# Mutating a nanobody against Lactococcus ComGG

The target is the competence protein ComGG from Lactococcus, or possibly one domain of it.

Target sequence: MTAVVDNQKNLNSQKSFLIAQLMAKMTVGMSHDQTNGKIVFNHGRVEYQKTGEKLVISVSLTDGGDYRFKLPLSEKTN

The binder is a 124-residue nanobody (VHH), numbered sequentially along the chain rather than by an antibody scheme.

Starting design: EVQLVESGGGLVQPGGSLRLSCAASGRTDIPIAWGWYRQAPGKGRELVAGIGRMGSDTGYADSVKGRFTISRDNAKNTLYLQMNSLRPEDTAVYYCAFSADADLARLGAGDNYWGQGTLVTVSS

Predicted complex (target, then binder):
Amino acid sequence: MTAVVDNQKNLNSQKSFLIAQLMAKMTVGMSHDQTNGKIVFNHGRVEYQKTGEKLVISVSLTDGGDYRFKLPLSEKTN
Amino acid sequence: EVQLVESGGGLVQPGGSLRLSCAASGRTDIPIAWGWYRQAPGKGRELVAGIGRMGSDTGYADSVKGRFTISRDNAKNTLYLQMNSLRPEDTAVYYCAFSADADLARLGAGDNYWGQGTLVTVSS
């Protein structure tokens, strides 16, 4: 069952990405007025920086995975 | 509607400890991030610590890592911050904040809920 074996490896990669995504979501909610910062999570660390029209979130997991999220800064509607 | 009420602030000597509490009411969902922020005189508000929906995901500012511990009690719908080894530079008004689920495509969501703040003074 090649698909089953591949799914198990894929699930491990998806778990790491989901953890990184959660850390990025927490960082978005936690950054508020700060233009940059570093947050130490139990699964790794995050560095974020708001530069002009974007927020860059760099996630480094202790398992060695690195993820980078570039999010456009939009005018708030409320 | 969500209301957050902080408590536990006060005057403490350097090296001392305090435990802050943040009771939430009116909330029906678990937030993506529930955390503590602080604002020292003449400075902007900064993140202290946050805890995620999964319960085991915690994040700390470098300046407090190893000294502060964030936790939550879901039965009491209460967030805690245990502050140990306090220093004069920890003096600030501490705010609890509840962040709605953040969509990575929607930055600057204004659905954060804040408490009134509790003053922590570390004086030597």
């Amino acid at each position: 069952m090649t698909a089953v074996v591949d799914n198990q490896k894929n699930l491990n990669s998806q778990k790491s990405f989901l953890i990184a995504q959660l850390m990025a979501k927490m960082t978005v909610g936690m950054s508020h007025d700060q233009t940059n910062g570093k947050i130490v999570f139990n699964h790794g660390r995050v560095e974020y920086q708001k530069t002009g029209e974007k927020l860059v979130i760099s996630v480094s997991l202790t398992d060695g995975g690195d993820y980078r999220f570039k999010l456009p800064l939009s005018e708030k509607t409320n | 509607e969500v209301q957050l009420v902080e408590s536990g602030g006060g005057l403490v000597q350097p090296g001392g400890s305090l435990r802050l509490s943040c009771a939430a009411s009116g909330r029906t969902d678990i937030p993506i991030a529930w955390g503590w922020y602080r604002q020292a005189p003449g400075k902007g508000r900064e993140l202290v610590a946050g805890i995620g929906r999964m319960g085991s995901d915690t994040g700390y500012a470098d300046s407090v890592k190893g000294r502060f511990t964030i936790s939550r009690d879901n039965a009491k719908n209460t967030l805690y911050l245990q502050m140990n080894s306090l220093r004069p530079e920890d003096t600030a008004v501490y705010y609890c904040a509840f962040s709605a689920d953040a969509d990575l495509a929607r930055l600057g969501a204004g659905d954060n809920y804040w408490g009134q703040g509790t003053l922590v003074t570390v004086s030597s």

The site on the target includes helical residues L22, M23, K25, M26, V28, G29 and M30, strand residues K38, I39, V40, F41 and R45, and loop residues H32, Q34, N42, H43, S74 and T77.

Every structure and outcome here comes from computation, and none from experiment. Each candidate is one mutation of the running best and is compared with it. The first running best is the starting design, which cannot be placed on the target with confidence.

## Candidate 1: I32->F

Here I32->F keeps predicted binding about steady. The new CDR1 phenylalanine rests against target K25, but with the starting pose uncertain, there are no reliable isoleucine contacts to compare. The mutation is not kept.

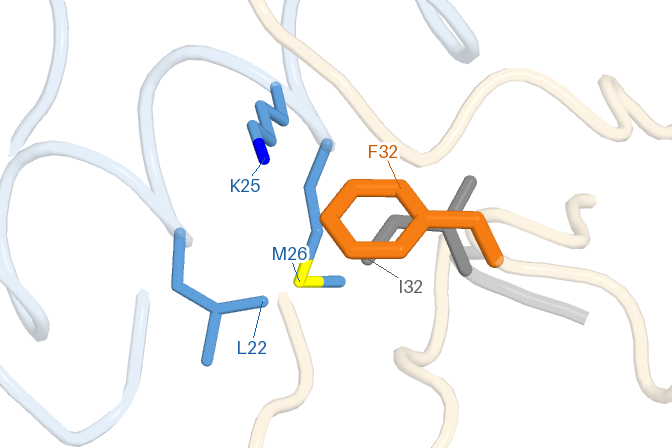
I32->F beside target L22, K25 and M26, with the old side chain gray, the new one orange and target residues blue. Here and below, any dashes link polar atoms that lie close in one sampled model; the discussion ignores those that don't recur across predictions.

## Candidate 2: A33->P

The verdict on A33->P is essentially unchanged predicted binding. Proline stiffens the CDR1 backbone and adds a little nonpolar surface, but the binder's placement remains unresolved. Alanine stays.

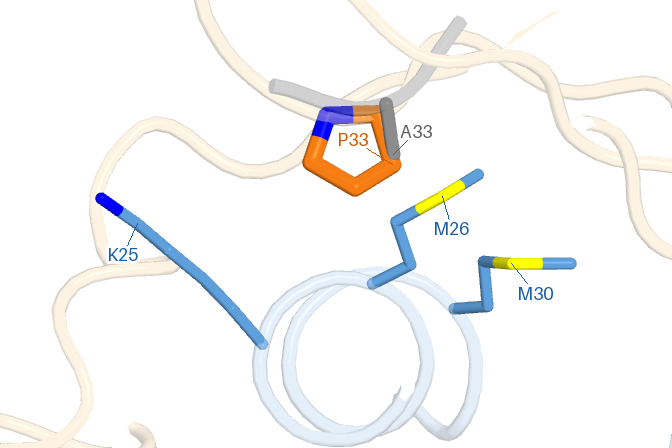
A33->P with target K25, M26 and M30.

## Candidate 3: G59->T

G59->T is predicted to be detrimental to binding relative to the running best. It replaces a flexible CDR2 glycine with a branched, polar residue. Neither version docks convincingly, so contacts cannot explain the loss.

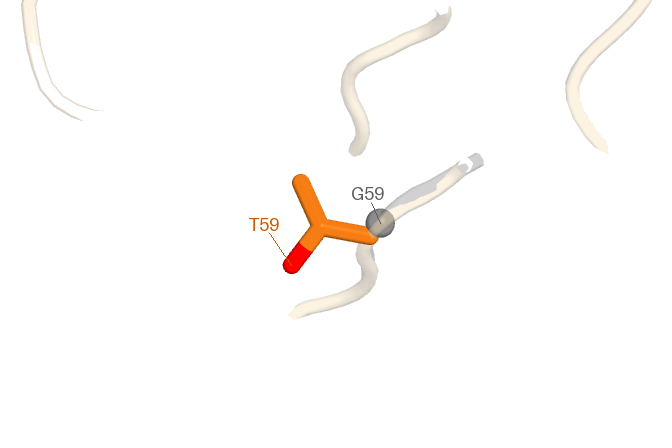
G59->T, with the old binder laid onto the new pose and no target residue close enough to draw.

## Candidate 4: I51->R

The I51->R variant is computed to be detrimental. There is no dependable pose to interpret. This CDR2 position usually points into a nanobody's core, where a charged arginine would be a poor substitute for isoleucine.

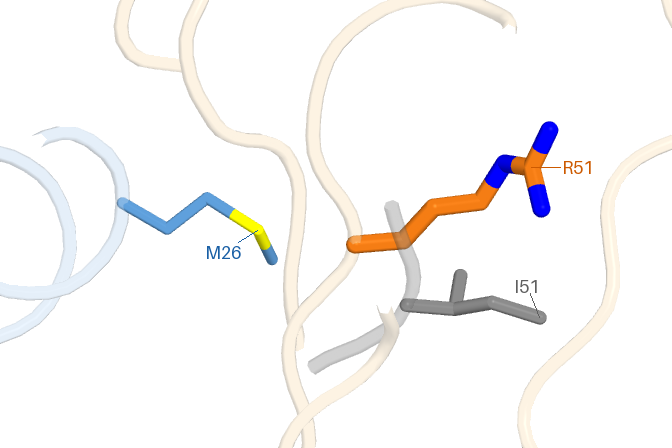
I51->R with target M26.

## Candidate 5: A33->F

Here A33->F lowers predicted binding. A large aromatic ring in CDR1 leaves the binder's position unsettled, so any steric explanation is tentative. The starting design remains the running best.

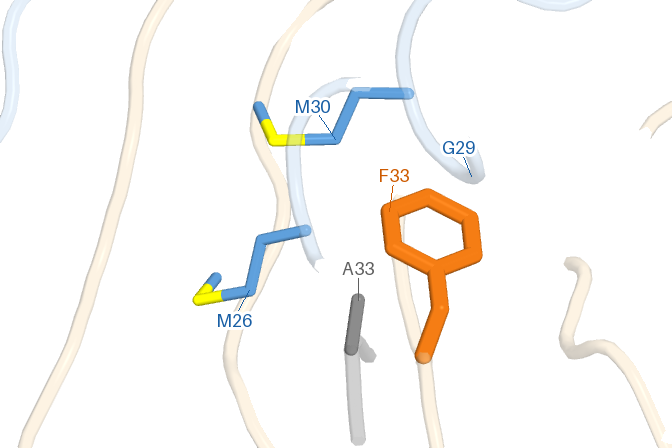
A33->F with target M26, G29 and M30.

## Candidate 6: A33->V

The verdict on A33->V is improved predicted binding. The pose is now well defined, with binder V33 nestled against M26, G29 and M30 of the target helix.

Target G29 has no side chain, which plausibly leaves a shallow hollow between the methionines. A compact, branched valine could fill it where alanine is too small, proline the wrong shape and phenylalanine too large. V33 is carried forward in the new running best.

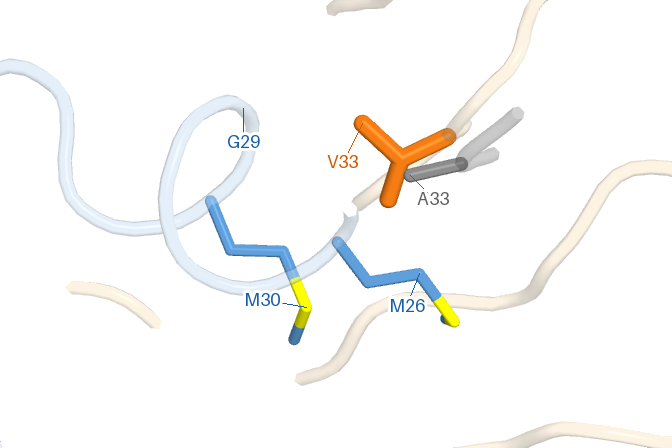
A33->V with target M26, G29 and M30.

## Candidate 7: A102->Y

A102->Y is expected to be detrimental to binding. The CDR3 alanine only grazes target K25, while the tyrosine lies against target G29. The contacts do not explain why this fuller touch fares worse, and alanine stays.

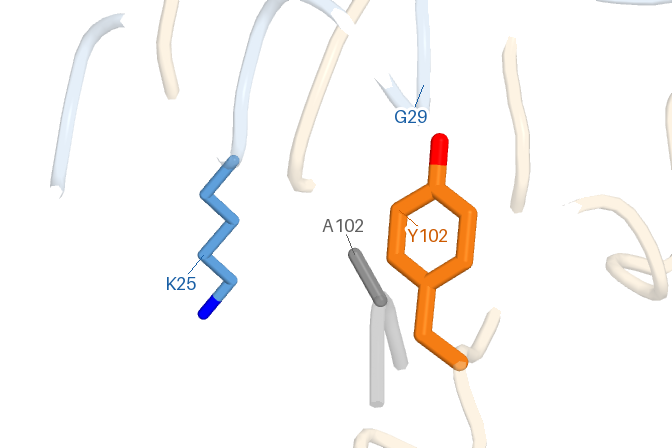
A102->Y with target K25 and G29.

## Candidate 8: G52->L

The G52->L variant comes out strongly detrimental in the prediction. The CDR2 glycine just brushes target M26, and with leucine the pose becomes unreliable. Leucine would ordinarily suit a methionine neighbor, so the likely problem is lack of room.

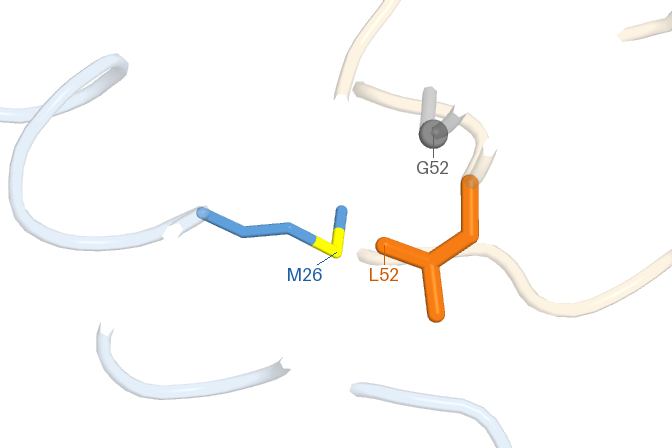
G52->L with target M26.

## Candidate 9: T58->I

Here T58->I lowers predicted binding. Binder T58, in CDR2, makes a backbone-to-backbone hydrogen bond with target N42 and a further backbone hydrogen bond to the same residue. Isoleucine loses both and only skims target V40, F41 and N42. Binder D57 also loses its hydrogen bond to target H43.

Because these bonds involve backbone, the larger, nonpolar side chain probably acts by nudging the segment out of alignment. Threonine stays.

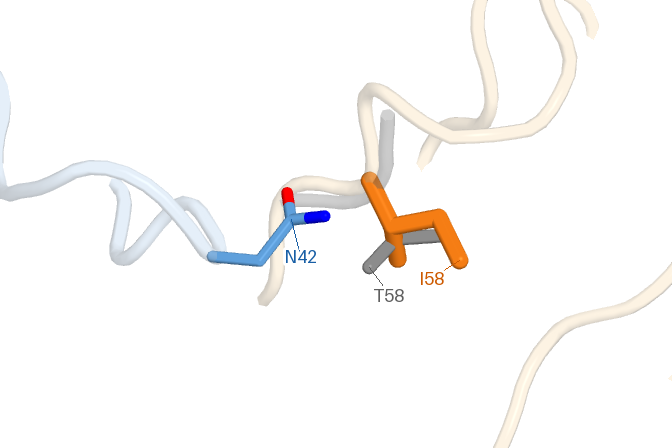
T58->I with target N42.

## Candidate 10: G59->S

The verdict on G59->S is sharply reduced predicted binding. Binder G59 lies in light contact with target M30, I39, V40 and F41, and the serine variant has no trustworthy placement. Even a small polar side chain may be too much where the binder backbone runs so close to this hydrophobic surface.

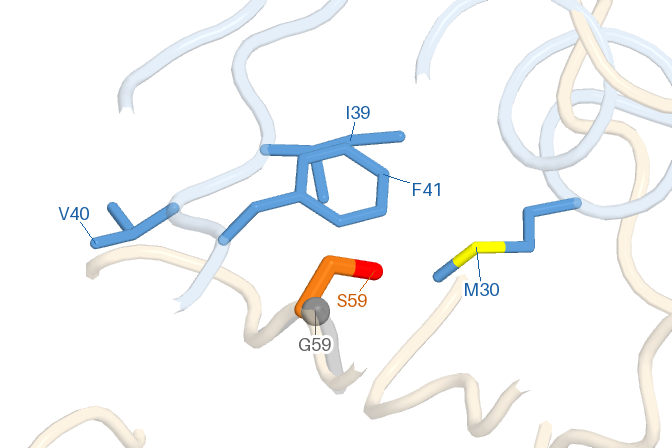
G59->S laid onto the earlier design's pose, with target M30, I39, V40 and F41.

## Candidate 11: S56->N

S56->N is predicted to be roughly neutral for binding. Both residues make a backbone hydrogen bond from CDR2 to target N42, which suggests that either small polar side chain will do. The running best keeps serine.

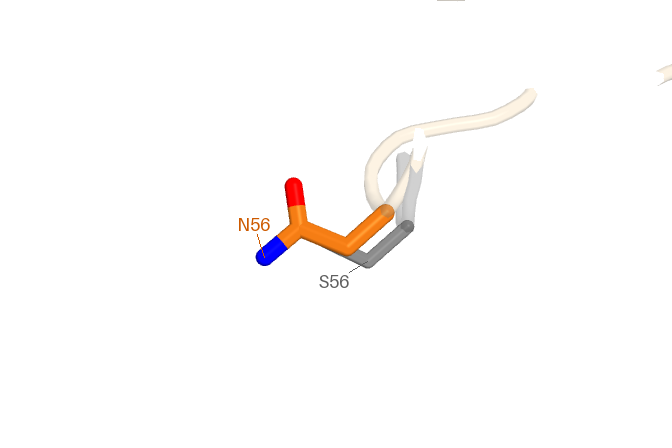
S56->N, with no target residue close enough to draw.

## Candidate 12: G50->Y

The G50->Y variant is computed to be severely detrimental. Binder G50, at the start of CDR2, lightly touches target M26 and M30. With tyrosine the pose is no longer credible, probably because the ring claims space that those methionines occupy.

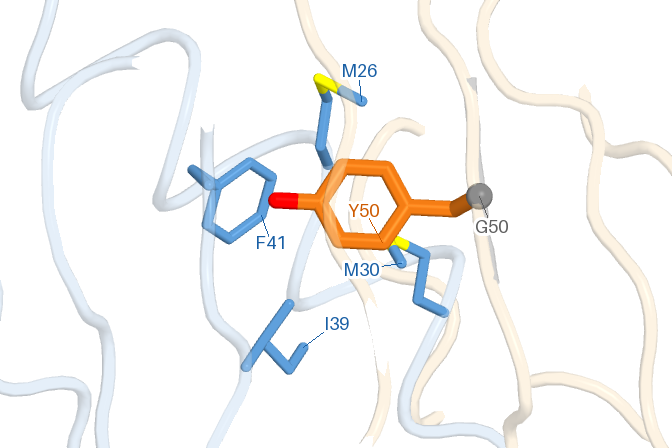
G50->Y laid onto the earlier design's pose, with target M26, M30, I39 and F41.

## Candidate 13: G59->N

Here G59->N greatly lowers predicted binding. The glycine's close approach to target M30, I39, V40 and F41 gives way to an uncertain pose. Threonine, serine and asparagine have all fared worse than glycine, consistent with a need for no side chain here, although all three are also polar.

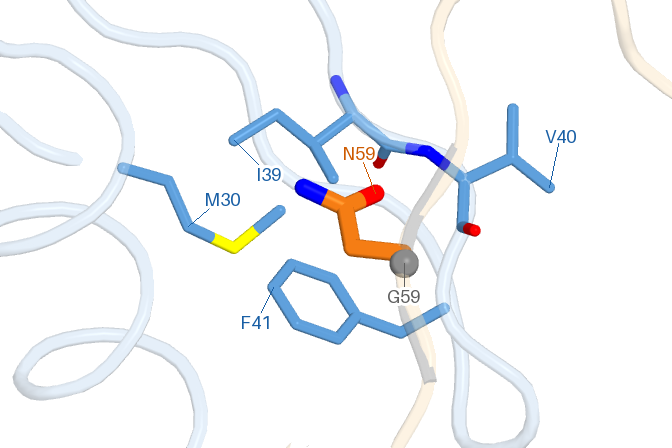
G59->N laid onto the earlier design's pose, with target M30, I39, V40 and F41.

## Candidate 14: I32->F

The verdict on I32->F, this time with V33 present, is improved predicted binding. Binder I32 rests on target K25 alone, whereas F32 spreads across L22, K25 and M26. Binder L47 also gains a backbone hydrogen bond to target Q34.

The broad ring suits a surface formed by leucine, methionine and the aliphatic stem of lysine. The same mutation makes little difference in the starting design, so it seems to pay off only once V33 has settled the pose. F32 joins the running best.

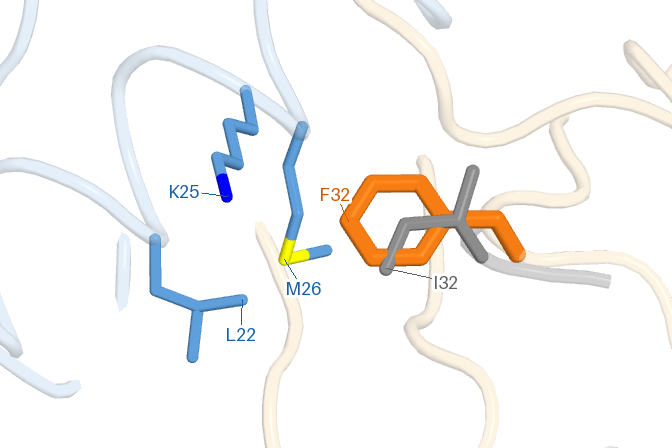
I32->F with target L22, K25 and M26.

## Candidate 15: G52->T

G52->T is expected to be highly detrimental to binding. Threonine presses on target M26, which the binder's glycine only brushes, so more contact is evidently no guarantee of a better fit. Together with the leucine result, this suggests that a side chain here crowds the methionine or strains CDR2.

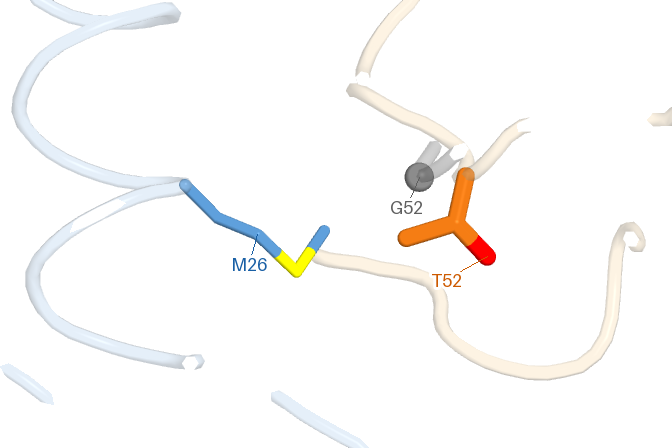
G52->T with target M26.

## Candidate 16: F32->L

The F32->L variant is computed to be detrimental. Leucine retains the contact with target K25 but gives up the ring's packing on L22 and M26. The salt bridge from binder D62 to target R45 also disappears. Like isoleucine, leucine appears too small to span this part of the helix.

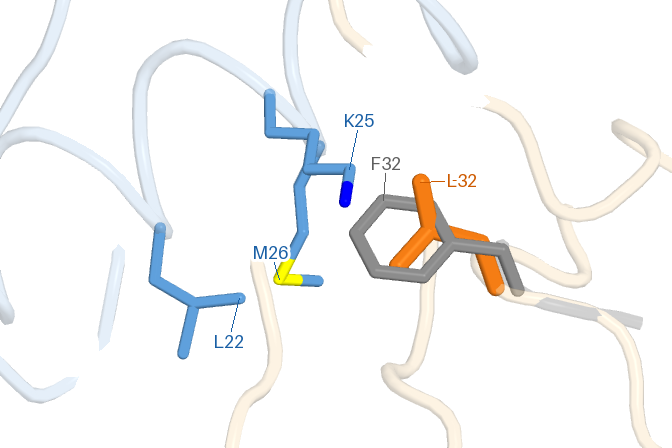
F32->L with target L22, K25 and M26.

## Candidate 17: F32->M

Here F32->M lowers predicted binding. Of the three target residues under the ring, methionine reaches only L22, and faintly. Elsewhere, binder V33 gains packing on target M26, and a backbone hydrogen bond to target Q34 now comes from binder R45 instead of L47.

These shifts do not make up the loss, suggesting that a flexible chain cannot replace a flat aromatic face. F32 stays.

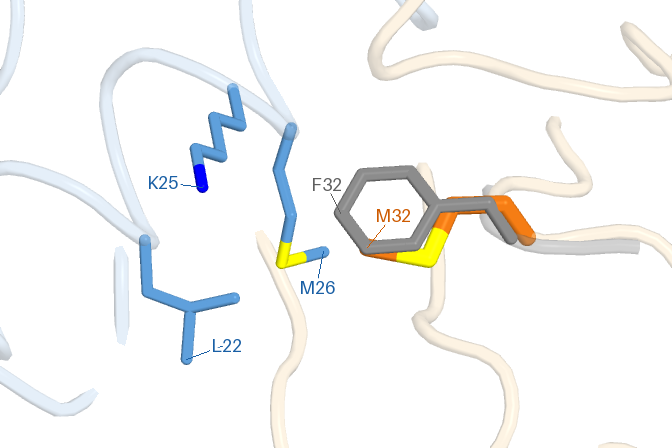
F32->M with target L22, K25 and M26.

## Candidate 18: D57->V

The verdict on D57->V is improved predicted binding. The CDR2 aspartate lies against target M26 and hydrogen-bonds to target H43. Valine gives up that bond but packs against L22, M26, F41 and H43.

This patch is largely hydrophobic, so removing a partly buried charge and adding nonpolar contact probably outweighs the lost bond. The gain comes even though binder Y37 loses its packing on target M30 and binder L47 its backbone hydrogen bond to target Q34. V57 is carried into the running best.

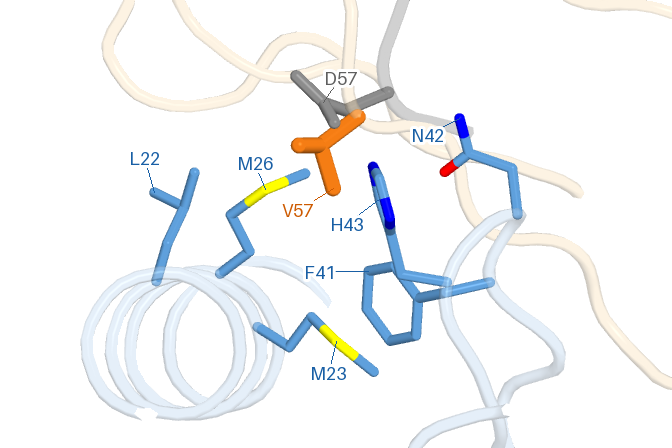
D57->V with target L22, M23, M26, F41, N42 and H43.

## Candidate 19: S99->D

S99->D is predicted to be detrimental to binding relative to the running best. Neither residue at this CDR3 position touches the target consistently, so the interface offers no direct explanation. The added charge may disturb the loop itself. Serine stays.

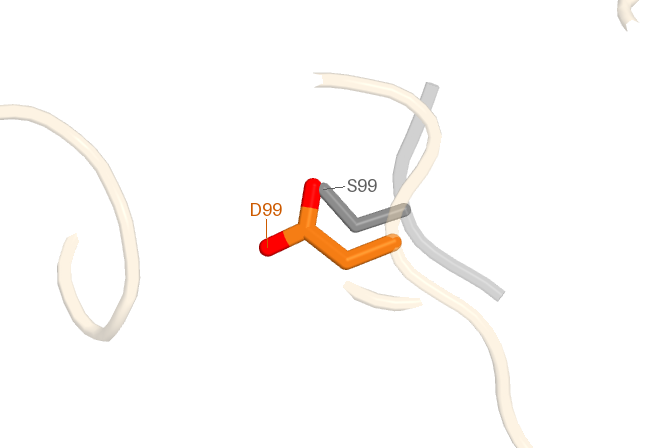
S99->D, with no target residue close enough to draw.

## The final design

The best design overall is candidate 18, which carries A33->V, I32->F and D57->V. It is predicted to bind far better than the starting design, and its interface is modelled with confidence.

Final sequence: EVQLVESGGGLVQPGGSLRLSCAASGRTDIPFVWGWYRQAPGKGRELVAGIGRMGSVTGYADSVKGRFTISRDNAKNTLYLQMNSLRPEDTAVYYCAFSADADLARLGAGDNYWGQGTLVTVSS

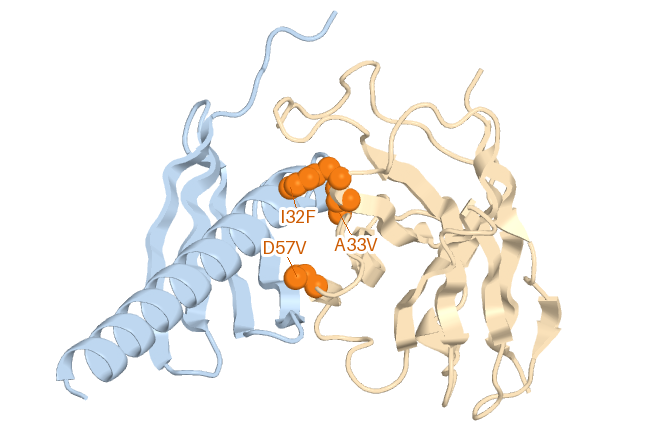
The whole final complex, with the target pale blue, the binder pale orange and the side chains that differ from the start as orange spheres.

## What ComGG wants from a binder

The predictions favor closely fitted hydrophobic side chains around target M26. Binder position 32 does best with an aromatic ring across target L22, K25 and M26, and position 33 with a compact valine against M26, G29 and M30. At position 57, valine is preferred to aspartate against target L22, M26, F41 and H43.

They also favor preserving the backbone hydrogen bonds along the target strand and its adjoining loop: binder S56 and T58 with target N42, and binder Y60 with target V40. Position 56 accepts serine or asparagine, while position 58 prefers threonine to isoleucine.

The framework supplies further modelled contacts, though none is tested by mutation. Binder Y37 hydrogen-bonds to the backbone of target M30, and binder D62 forms a salt bridge with target R45. Binder L47 packs against target M30 and I39, binder K65 against target V40, and binder W114 against target H32.

Above all, the predictions argue against replacing binder glycines 50, 52 and 59, where the target appears to leave little room. They also disfavor aliphatic substitutes for F32, phenylalanine at 33, arginine at 51, aspartate at 99 and tyrosine at 102.